Researcher: The target is a GNAT family N-acetyltransferase, and the binder is a helical minibinder of 73 residues.

Target sequence: MEFSVRFLNETDYDVLCQWWKAFRWTAPPRDFLPENGTGGMMVHKDGVNIVAGFIYFTNSAIAWSEFIISNFDYKDKDRKEAIKILIYELNELAKRKGSKYIYTVVKNQNLKKIYQEMGYANGSVKVDEMVLVL

Starting binder: SSISDEEFLDEQQKVMNEILDNVDEDKLDEALDKVKVAFDKLDEAIENGGGISEETIAQFERELQEVVEQVVN

In silico complex, binder last:
């Protein structure tokens, strides 16, 4: 495979914010993200960052995979393959850390289909996300 | 005004999500390129026109819907 995978570092968050903005999505604040924006992985090829995602570990058997975002301007027609590699590597990280289940919330059908191809089953459907500011 | 800015961002997000729901993965890069053209026109109109009017919003919603129809067909 031509793709490489690395952990996120402190300079990645600003790049990911540009990707969220390009998709017209709201970037999560750093303190919403695992390890203040470094608790995830990046797939890259030939010096080009392609897709990143985050993983939350819990004090239980589950982990949450969240906030996947890809480079809006990436054009090599293998974006889907890069996303699958990211999901695989995040799944393997959770397995190595002792998680027995990994959950995600998908907000579009293309990403849902990719997770299904990776073996994810439906959890709850048609649910609301609720937030309280403390 | 302030509610127009937040509501308009929500409309753009809904359009982006509709495209992502309906576009074949193999054609996603092409669809994103077409959407970028529409969003760049919108950004330019806001900067040059001094704001977001109801007419501007309606025009761009129609243009984005045309992009959806082109990329989903």
């Amino acid at each position: 495979m031509e793709f490489s995978v690395r952990f996120l570092n402190e300079t990645d968050y600003d790049v990911l914010c540009q990707w969220w903005k390009a998709f017209r999505w709201t970037a999560p604040p750093r303190d919403f993200l695992p390890e203040n924006g470094t608790g995830g992985m990046m797939v890259h090829k030939d010096g080009v960052n392609i897709v990143a995602g985050f993983i939350y570990f819990t004090n239980s058997a589950i982990a949450w995979s969240e906030f996947i975002i890809s480079n809006f301007d990436y054009k090599d027609k293998d974006r889907k393959e890069a996303i699958k590699i990211l999901i695989y590597e995040l799944n393997e990280l959770a397995k190595r850390k002792g998680s027995k289940y990994i959950y995600t919330v998908v907000k579009n059908q293309n990403l849902k289909k990719i997770y299904q191809e990776m073996g994810y089953a439906n959890g709850s459907v048609k649910v609301d996300e609720m937030v309280l500011v403390l | 005004s302030s509610i127009s800015d937040e509501e308009f961002l929500d409309e753009q997000q809904k359009v982006m999500n509709e495209i992502l729901d309906n576009v074949d993965e193999d054609k996603l890069d092409e669809a994103l390129d077409k959407v970028k053209v529409a969003f760049d026109k919108l950004d330019e109109a806001i900067e040059n026109g001094g704001g977001i009017s109801e007419e501007t919003i309606a025009q761009f919603e129609r243009e984005l819907q045309e992009v959806v129809e082109q990329v989903v067909n």

Where is the site?

Modeller: It combines the target's aromatic F23, W25 and F72, basic R24, K75, R79 and K80, and polar T26 and N108 to N110. All structures and binding effects here are computed, so experiments might show something different. Mutations are always in the binder, and the partners they touch are the target's. Each trial is compared with the template, the best design so far.

Researcher: The first trial is E25M+D29I+D43L. Loop residue E25 rests against K80. In helix 2, D29 pairs with R79 and hydrogen-bonds to the K77 backbone, while D43 pairs with R24.

Modeller: It ranks far lower, with no reliable binding pose. Stripping acidic groups from beside basic partners is a plausible cause, though the mutations' shares cannot be separated.

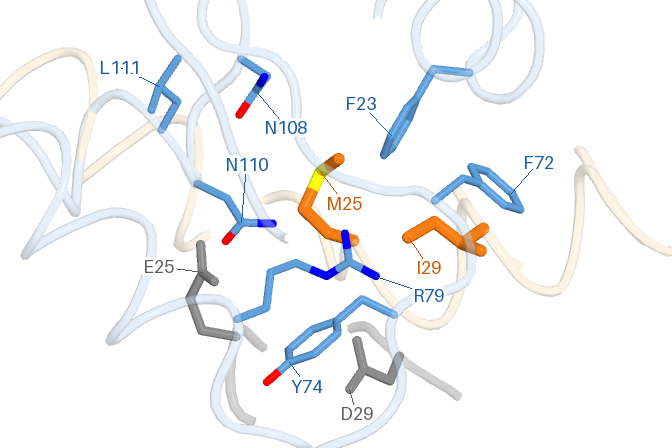
D29I and E25M, overlaid on the template's pose near target F72, R79 and N110, with old side chains gray, new ones orange and target residues blue. In every panel, a dashed line is a polar contact in that particular model; a bond that most other predictions lack is treated as absent in the text.

Researcher: What about D21T+K36D? D21, in helix 1, touches N108 and Q109 and hydrogen-bonds to the Q109 backbone. K36, in helix 2, lies against F72.

Modeller: The calculation strongly disfavors the pair and cannot place it confidently. Aspartate lacks the long hydrocarbon stem that lysine can lay on a ring, and threonine may miss the backbone bond. Either could matter.

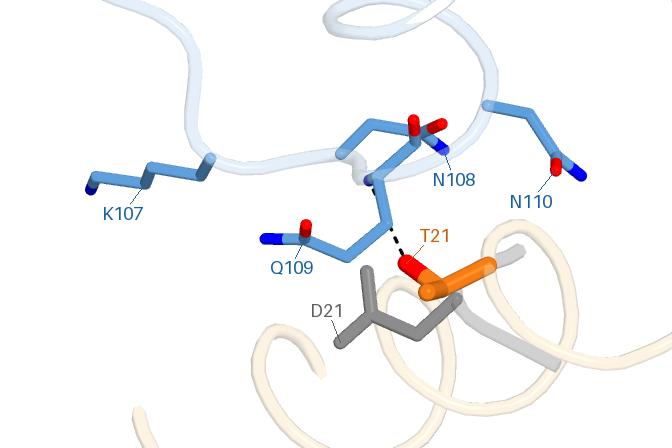
D21T with target K107, N108, Q109 and N110.

Researcher: And E25R+D40E? E25 touches K80, while D40, in helix 2, has no lasting partner.

Modeller: This is predicted to weaken binding greatly, leaving the pose uncertain. Arginine near K80 may be repelled, although D40E is not tested separately.

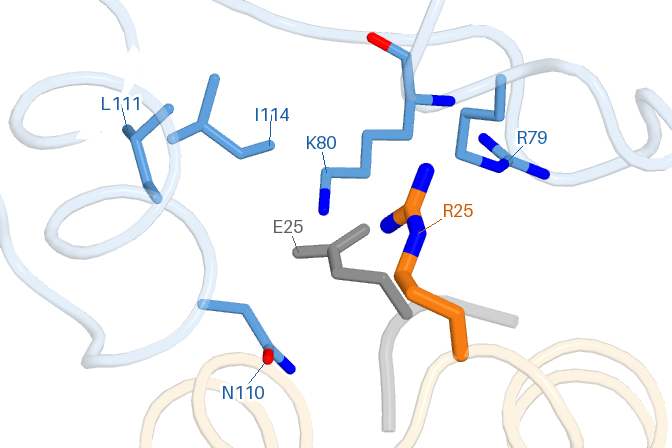
E25R, overlaid on the template's pose near target R79, K80 and N110.

Researcher: How does D43S fare? The aspartate forms a salt bridge with R24.

Modeller: It ranks much lower, and no dependable pose remains. Serine is short and neutral, so this lone mutation suggests that the charge pairing with R24 helps anchor the binder.

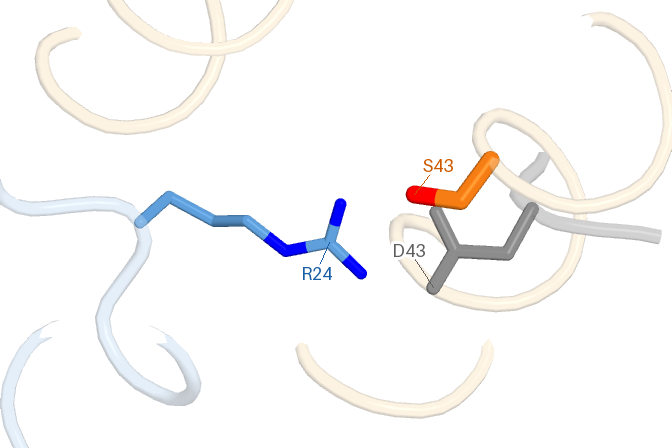
D43S, overlaid on the template's pose beside target R24.

Researcher: Next is L9H+E44A. L9, in helix 1, only grazes R24 and T26, and E44, in helix 2, makes no steady contact.

Modeller: The calculation favors this pair, which becomes the template. H9 hydrogen-bonds to the R24 backbone and packs against W25, while A44 stays off the target. The binder's Q13 loses its bond to that backbone, and D21 its packing on Q109. Histidine's polar ring plausibly suits this mixed surface, but E44A may contribute too.

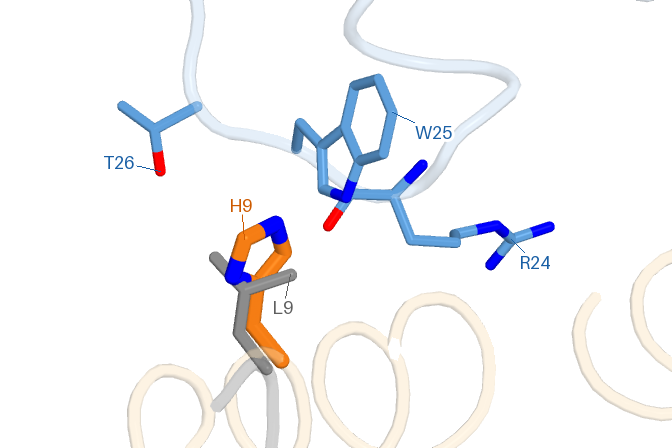
L9H with target R24, W25 and T26.

Researcher: What does F39D do? F39, in helix 2, lies against R24.

Modeller: It is predicted to impair binding severely, and the pose becomes unreliable. An acid beside arginine sounds attractive, but the ring probably offers a broad packing surface that aspartate cannot replace.

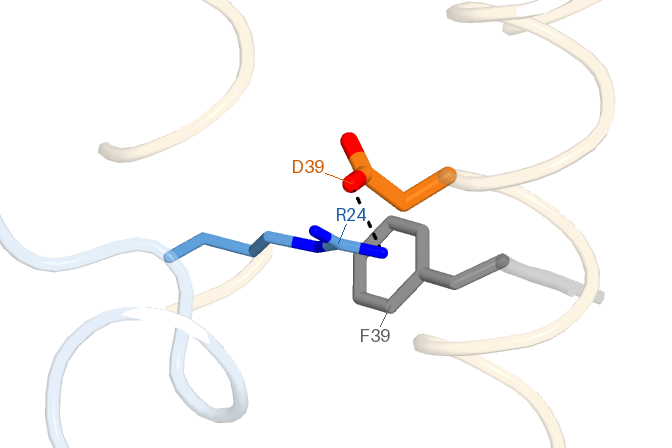
F39D beside target R24.

Researcher: And D43L alone, at the salt bridge to R24?

Modeller: That is computed to be highly unfavorable, with no convincing placement. Leucine fares as serine does, so hydrophobic bulk apparently cannot substitute for the charge.

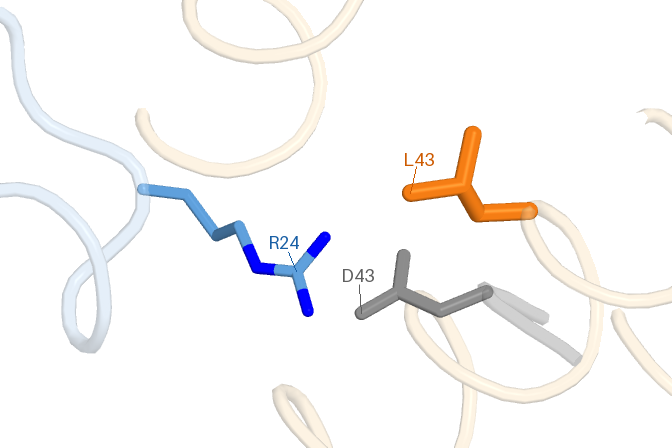
D43L, overlaid on the template's pose beside target R24.

Researcher: Take D33S+F39E. D33, in helix 2, packs and forms a salt bridge with K75, and F39 touches R24.

Modeller: The pair ranks far below the template and has no trustworthy pose. Serine gives up a charge pairing and glutamate gives up the ring, so both are suspects.

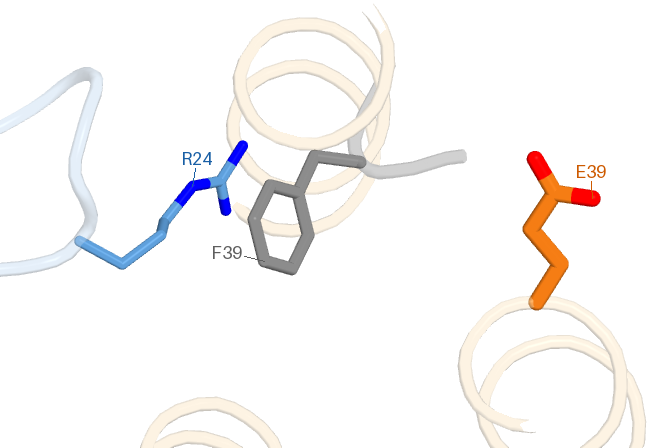
F39E, overlaid on the template's pose beside target R24.

Researcher: What of N17W+F39A+D43N? N17, in helix 1, hydrogen-bonds to W25, while F39 and D43 both meet R24.

Modeller: Predicted binding weakens sharply, and the pose is unresolved. Losing both the ring and the charge at R24 could be enough, so this says little about tryptophan at position 17.

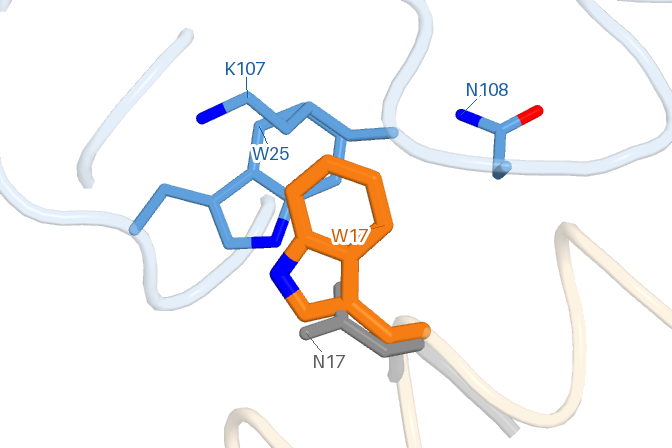
N17W, overlaid on the template's pose near target W25, K107 and N108.

Researcher: How about L20D? This helix 1 leucine packs against W25 and N108, and its backbone hydrogen-bonds to N110.

Modeller: It is heavily disfavored by the calculation, which finds no reliable pose. Burying a charge against an aromatic surface probably costs aspartate its surrounding water without restoring leucine's packing.

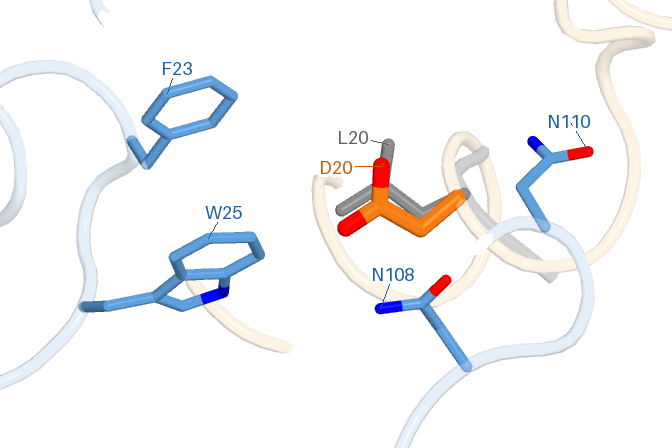
L20D with target F23, W25, N108 and N110.

Researcher: Then D33E+D43E, where the aspartates pair with K75 and R24 respectively?

Modeller: It ranks lower. Both salt bridges survive, although position 33 no longer packs against K75. Charge alone seems insufficient: the longer, more flexible glutamate may fit less well at one or both positions.

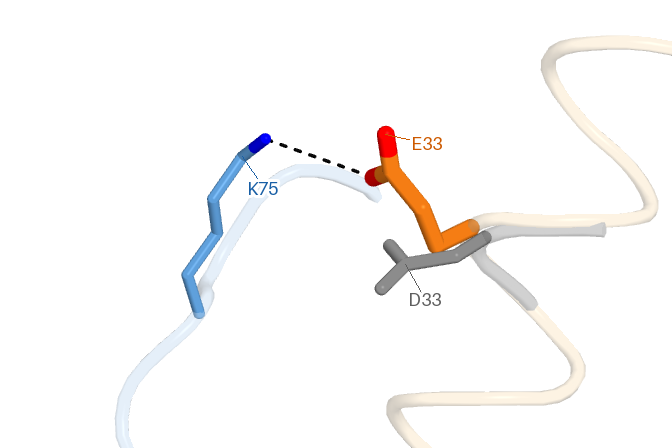
D33E beside target K75.

Researcher: Consider L28I+L32R+F39L, all in helix 2. L28 brushes R79, L32 packs against F23 and F72, and F39 meets R24.

Modeller: This is computed to be very unfavorable, and the binder cannot be placed with confidence. Arginine brings charge into an aromatic patch and position 39 loses its ring, but no single cause is isolated.

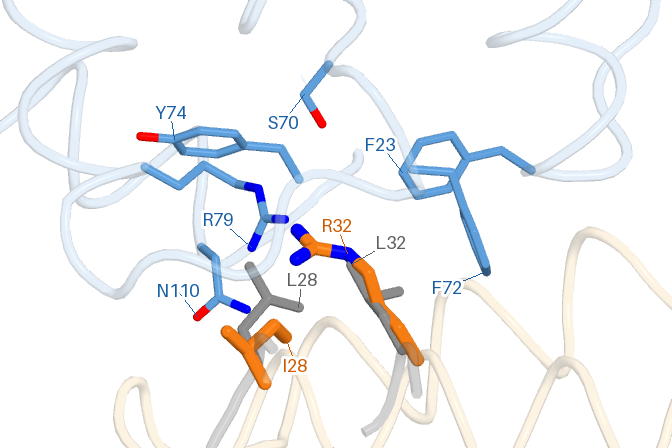
L32R and L28I near target F23, F72 and R79.

Researcher: And L20S+E25Y+F39K? L20 touches W25, N108 and N110, and F39 touches R24. In this template, E25 forms a salt bridge with K80 but also lies near the like-charged E117.

Modeller: The ranking falls steeply, with no dependable pose. Any relief from E117 is presumably outweighed by lost packing, the lost bridge or a lysine facing R24.

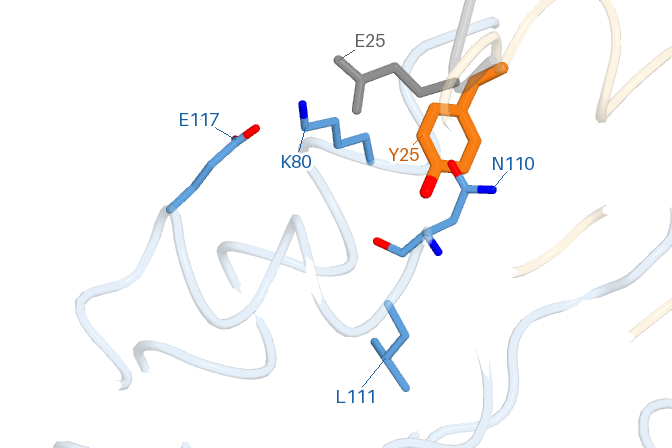
E25Y, overlaid on the template's pose near target K80, N110 and E117.

Researcher: What happens with Q13W+K36F? Q13, in helix 1, rests on W25, and K36 on F72.

Modeller: They are predicted to impair binding greatly, leaving the pose in doubt. Aromatic partners do not guarantee room for more rings, and either bulky side chain might crowd the interface.

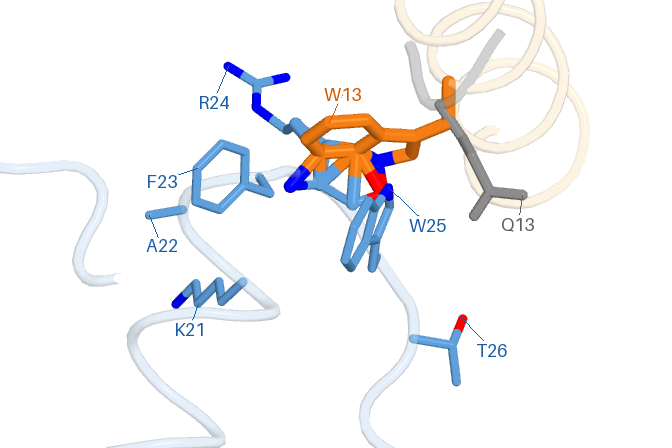
Q13W near target F23, R24, W25 and T26.

Researcher: And Q13S, at that same contact with W25?

Modeller: It is predicted to strengthen binding and is carried forward. S13 trades the W25 packing for a hydrogen bond to the R24 backbone. Elsewhere, the binder's D21 regains its packing on Q109, and D29 touches K75. A small hydroxyl side chain may let the helix settle more comfortably.

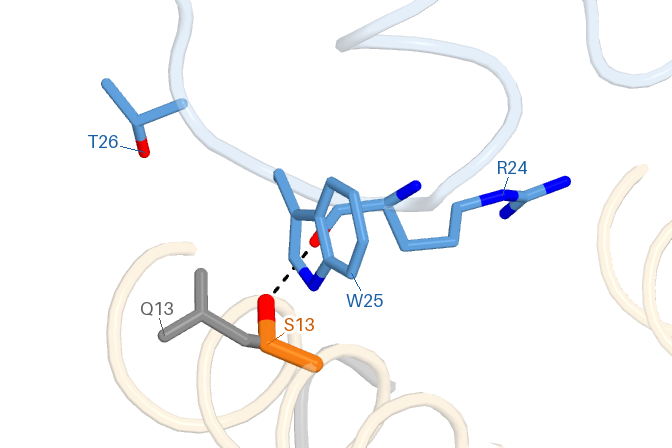
Q13S with target R24, W25 and T26.

Researcher: Next is E63D+V68K, in helix 3, where neither residue steadily touches the target.

Modeller: The pair ranks higher and joins the template. Neither new residue makes a lasting contact, and the binder's D29 loses its touch on K75. The contacts do not explain the gain.

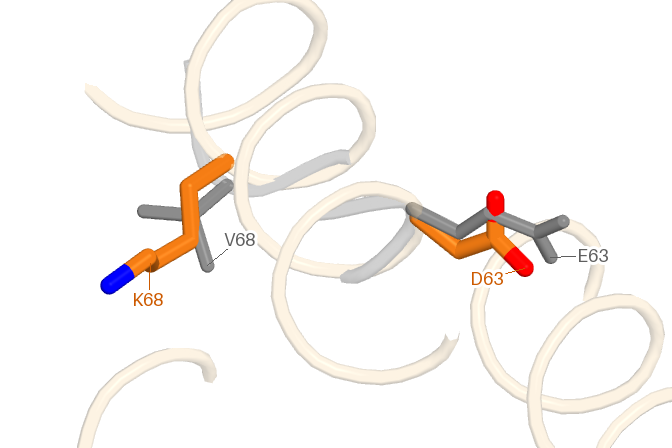
E63D and V68K, with no target residue close enough to be drawn.

Researcher: What about F8L+N17D+L64I? N17 hydrogen-bonds to W25, while F8 in helix 1 and L64 in helix 3 have no steady target partners.

Modeller: These are computed to be favorable and are kept. D17 retains the W25 bond, and L8 and I64 stay off the target. The binder's H9 swaps its R24 backbone bond for packing on R24 and a hydrogen bond to T26. Aspartate may accept the tryptophan's hydrogen bond better, but the credit belongs to the set.

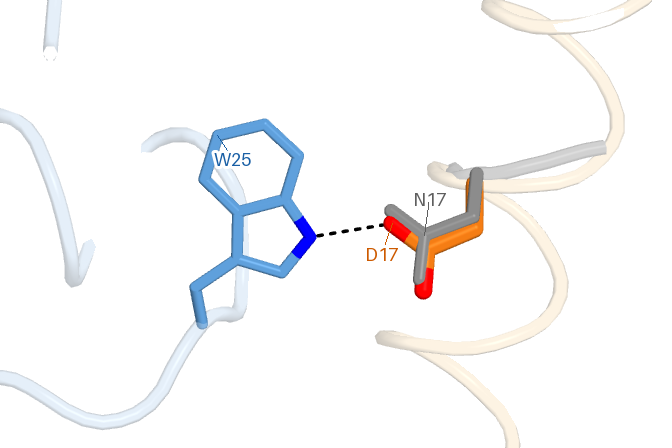
N17D beside target W25.

Researcher: And K14R+D24K? K14, in helix 1, has no stable partner, and the binder's loop residue D24 just skims N110.

Modeller: It ranks about level, so the template stays. R14 remains unengaged and K24 still only skims N110. These peripheral positions seem tolerant, even of a charge reversal at 24.

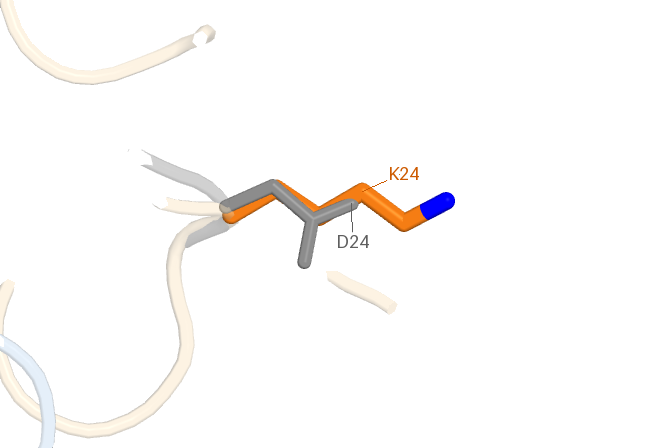
D24K, with no target residue close enough to be drawn.

Researcher: How does E6A+D21S+L32K do? E6, in helix 1, has no steady contact. D21 touches Q109 and bonds to its backbone, and L32 packs against F23 and F72.

Modeller: The calculation disfavors it. A6 stays off the target, and S21 loses the Q109 bond. K32 keeps the aromatic packing and bonds to the F72 backbone, but puts positive charge near R79. The binder's E25 switches from K80 to R79, H9 regains its R24 backbone bond, and D17 packs on W25. The lost bonds and the repulsion may outweigh those additions.

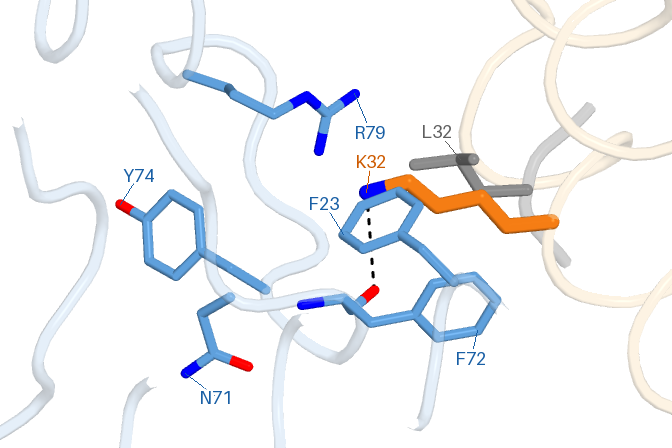
L32K with target F23, F72 and R79.

Researcher: Which design is best overall?

Modeller: The one carrying F8L+L9H+Q13S+N17D+E44A+E63D+L64I+V68K. It ranks far higher than the start, and its predicted interface is confident.

Final binder: SSISDEELHDEQSKVMDEILDNVDEDKLDEALDKVKVAFDKLDAAIENGGGISEETIAQFERDIQEVKEQVVN

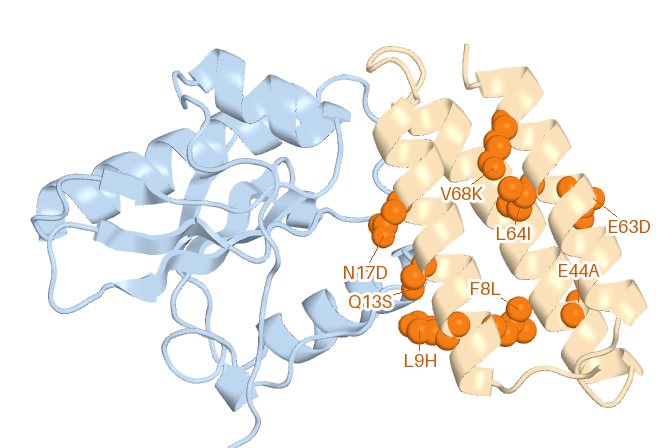
The final complex, with the target pale blue, the binder pale orange and side chains that differ from the start as orange spheres.

Researcher: So what does this target want from a binder?

Modeller: The predictions favor surrounding the target's R24 with the binder's acidic D43, aromatic F39 and polar Q12, with a small S13 bonding to its backbone. They also favor hydrophobic L20 against F23 and W25. The binder's M16 and L32 and the stem of K36 cover more of the aromatic patch, while H9 and D17 offer hydrogen bonds to T26 and W25, and D21 to the Q109 backbone. Acidic E25, D29 and D33 match the target's K80, R79 and K75.

The evidence is clearest at binder positions 13, 20, 39 and 43, where single mutations are tested. There the predictions argue against an acid at 20 or 39 and against neutralizing 43. Combined mutations suggest, less firmly, avoiding positive charge at 25 or 32, bulky rings at 13 or 36, and longer acids at 33 or 43.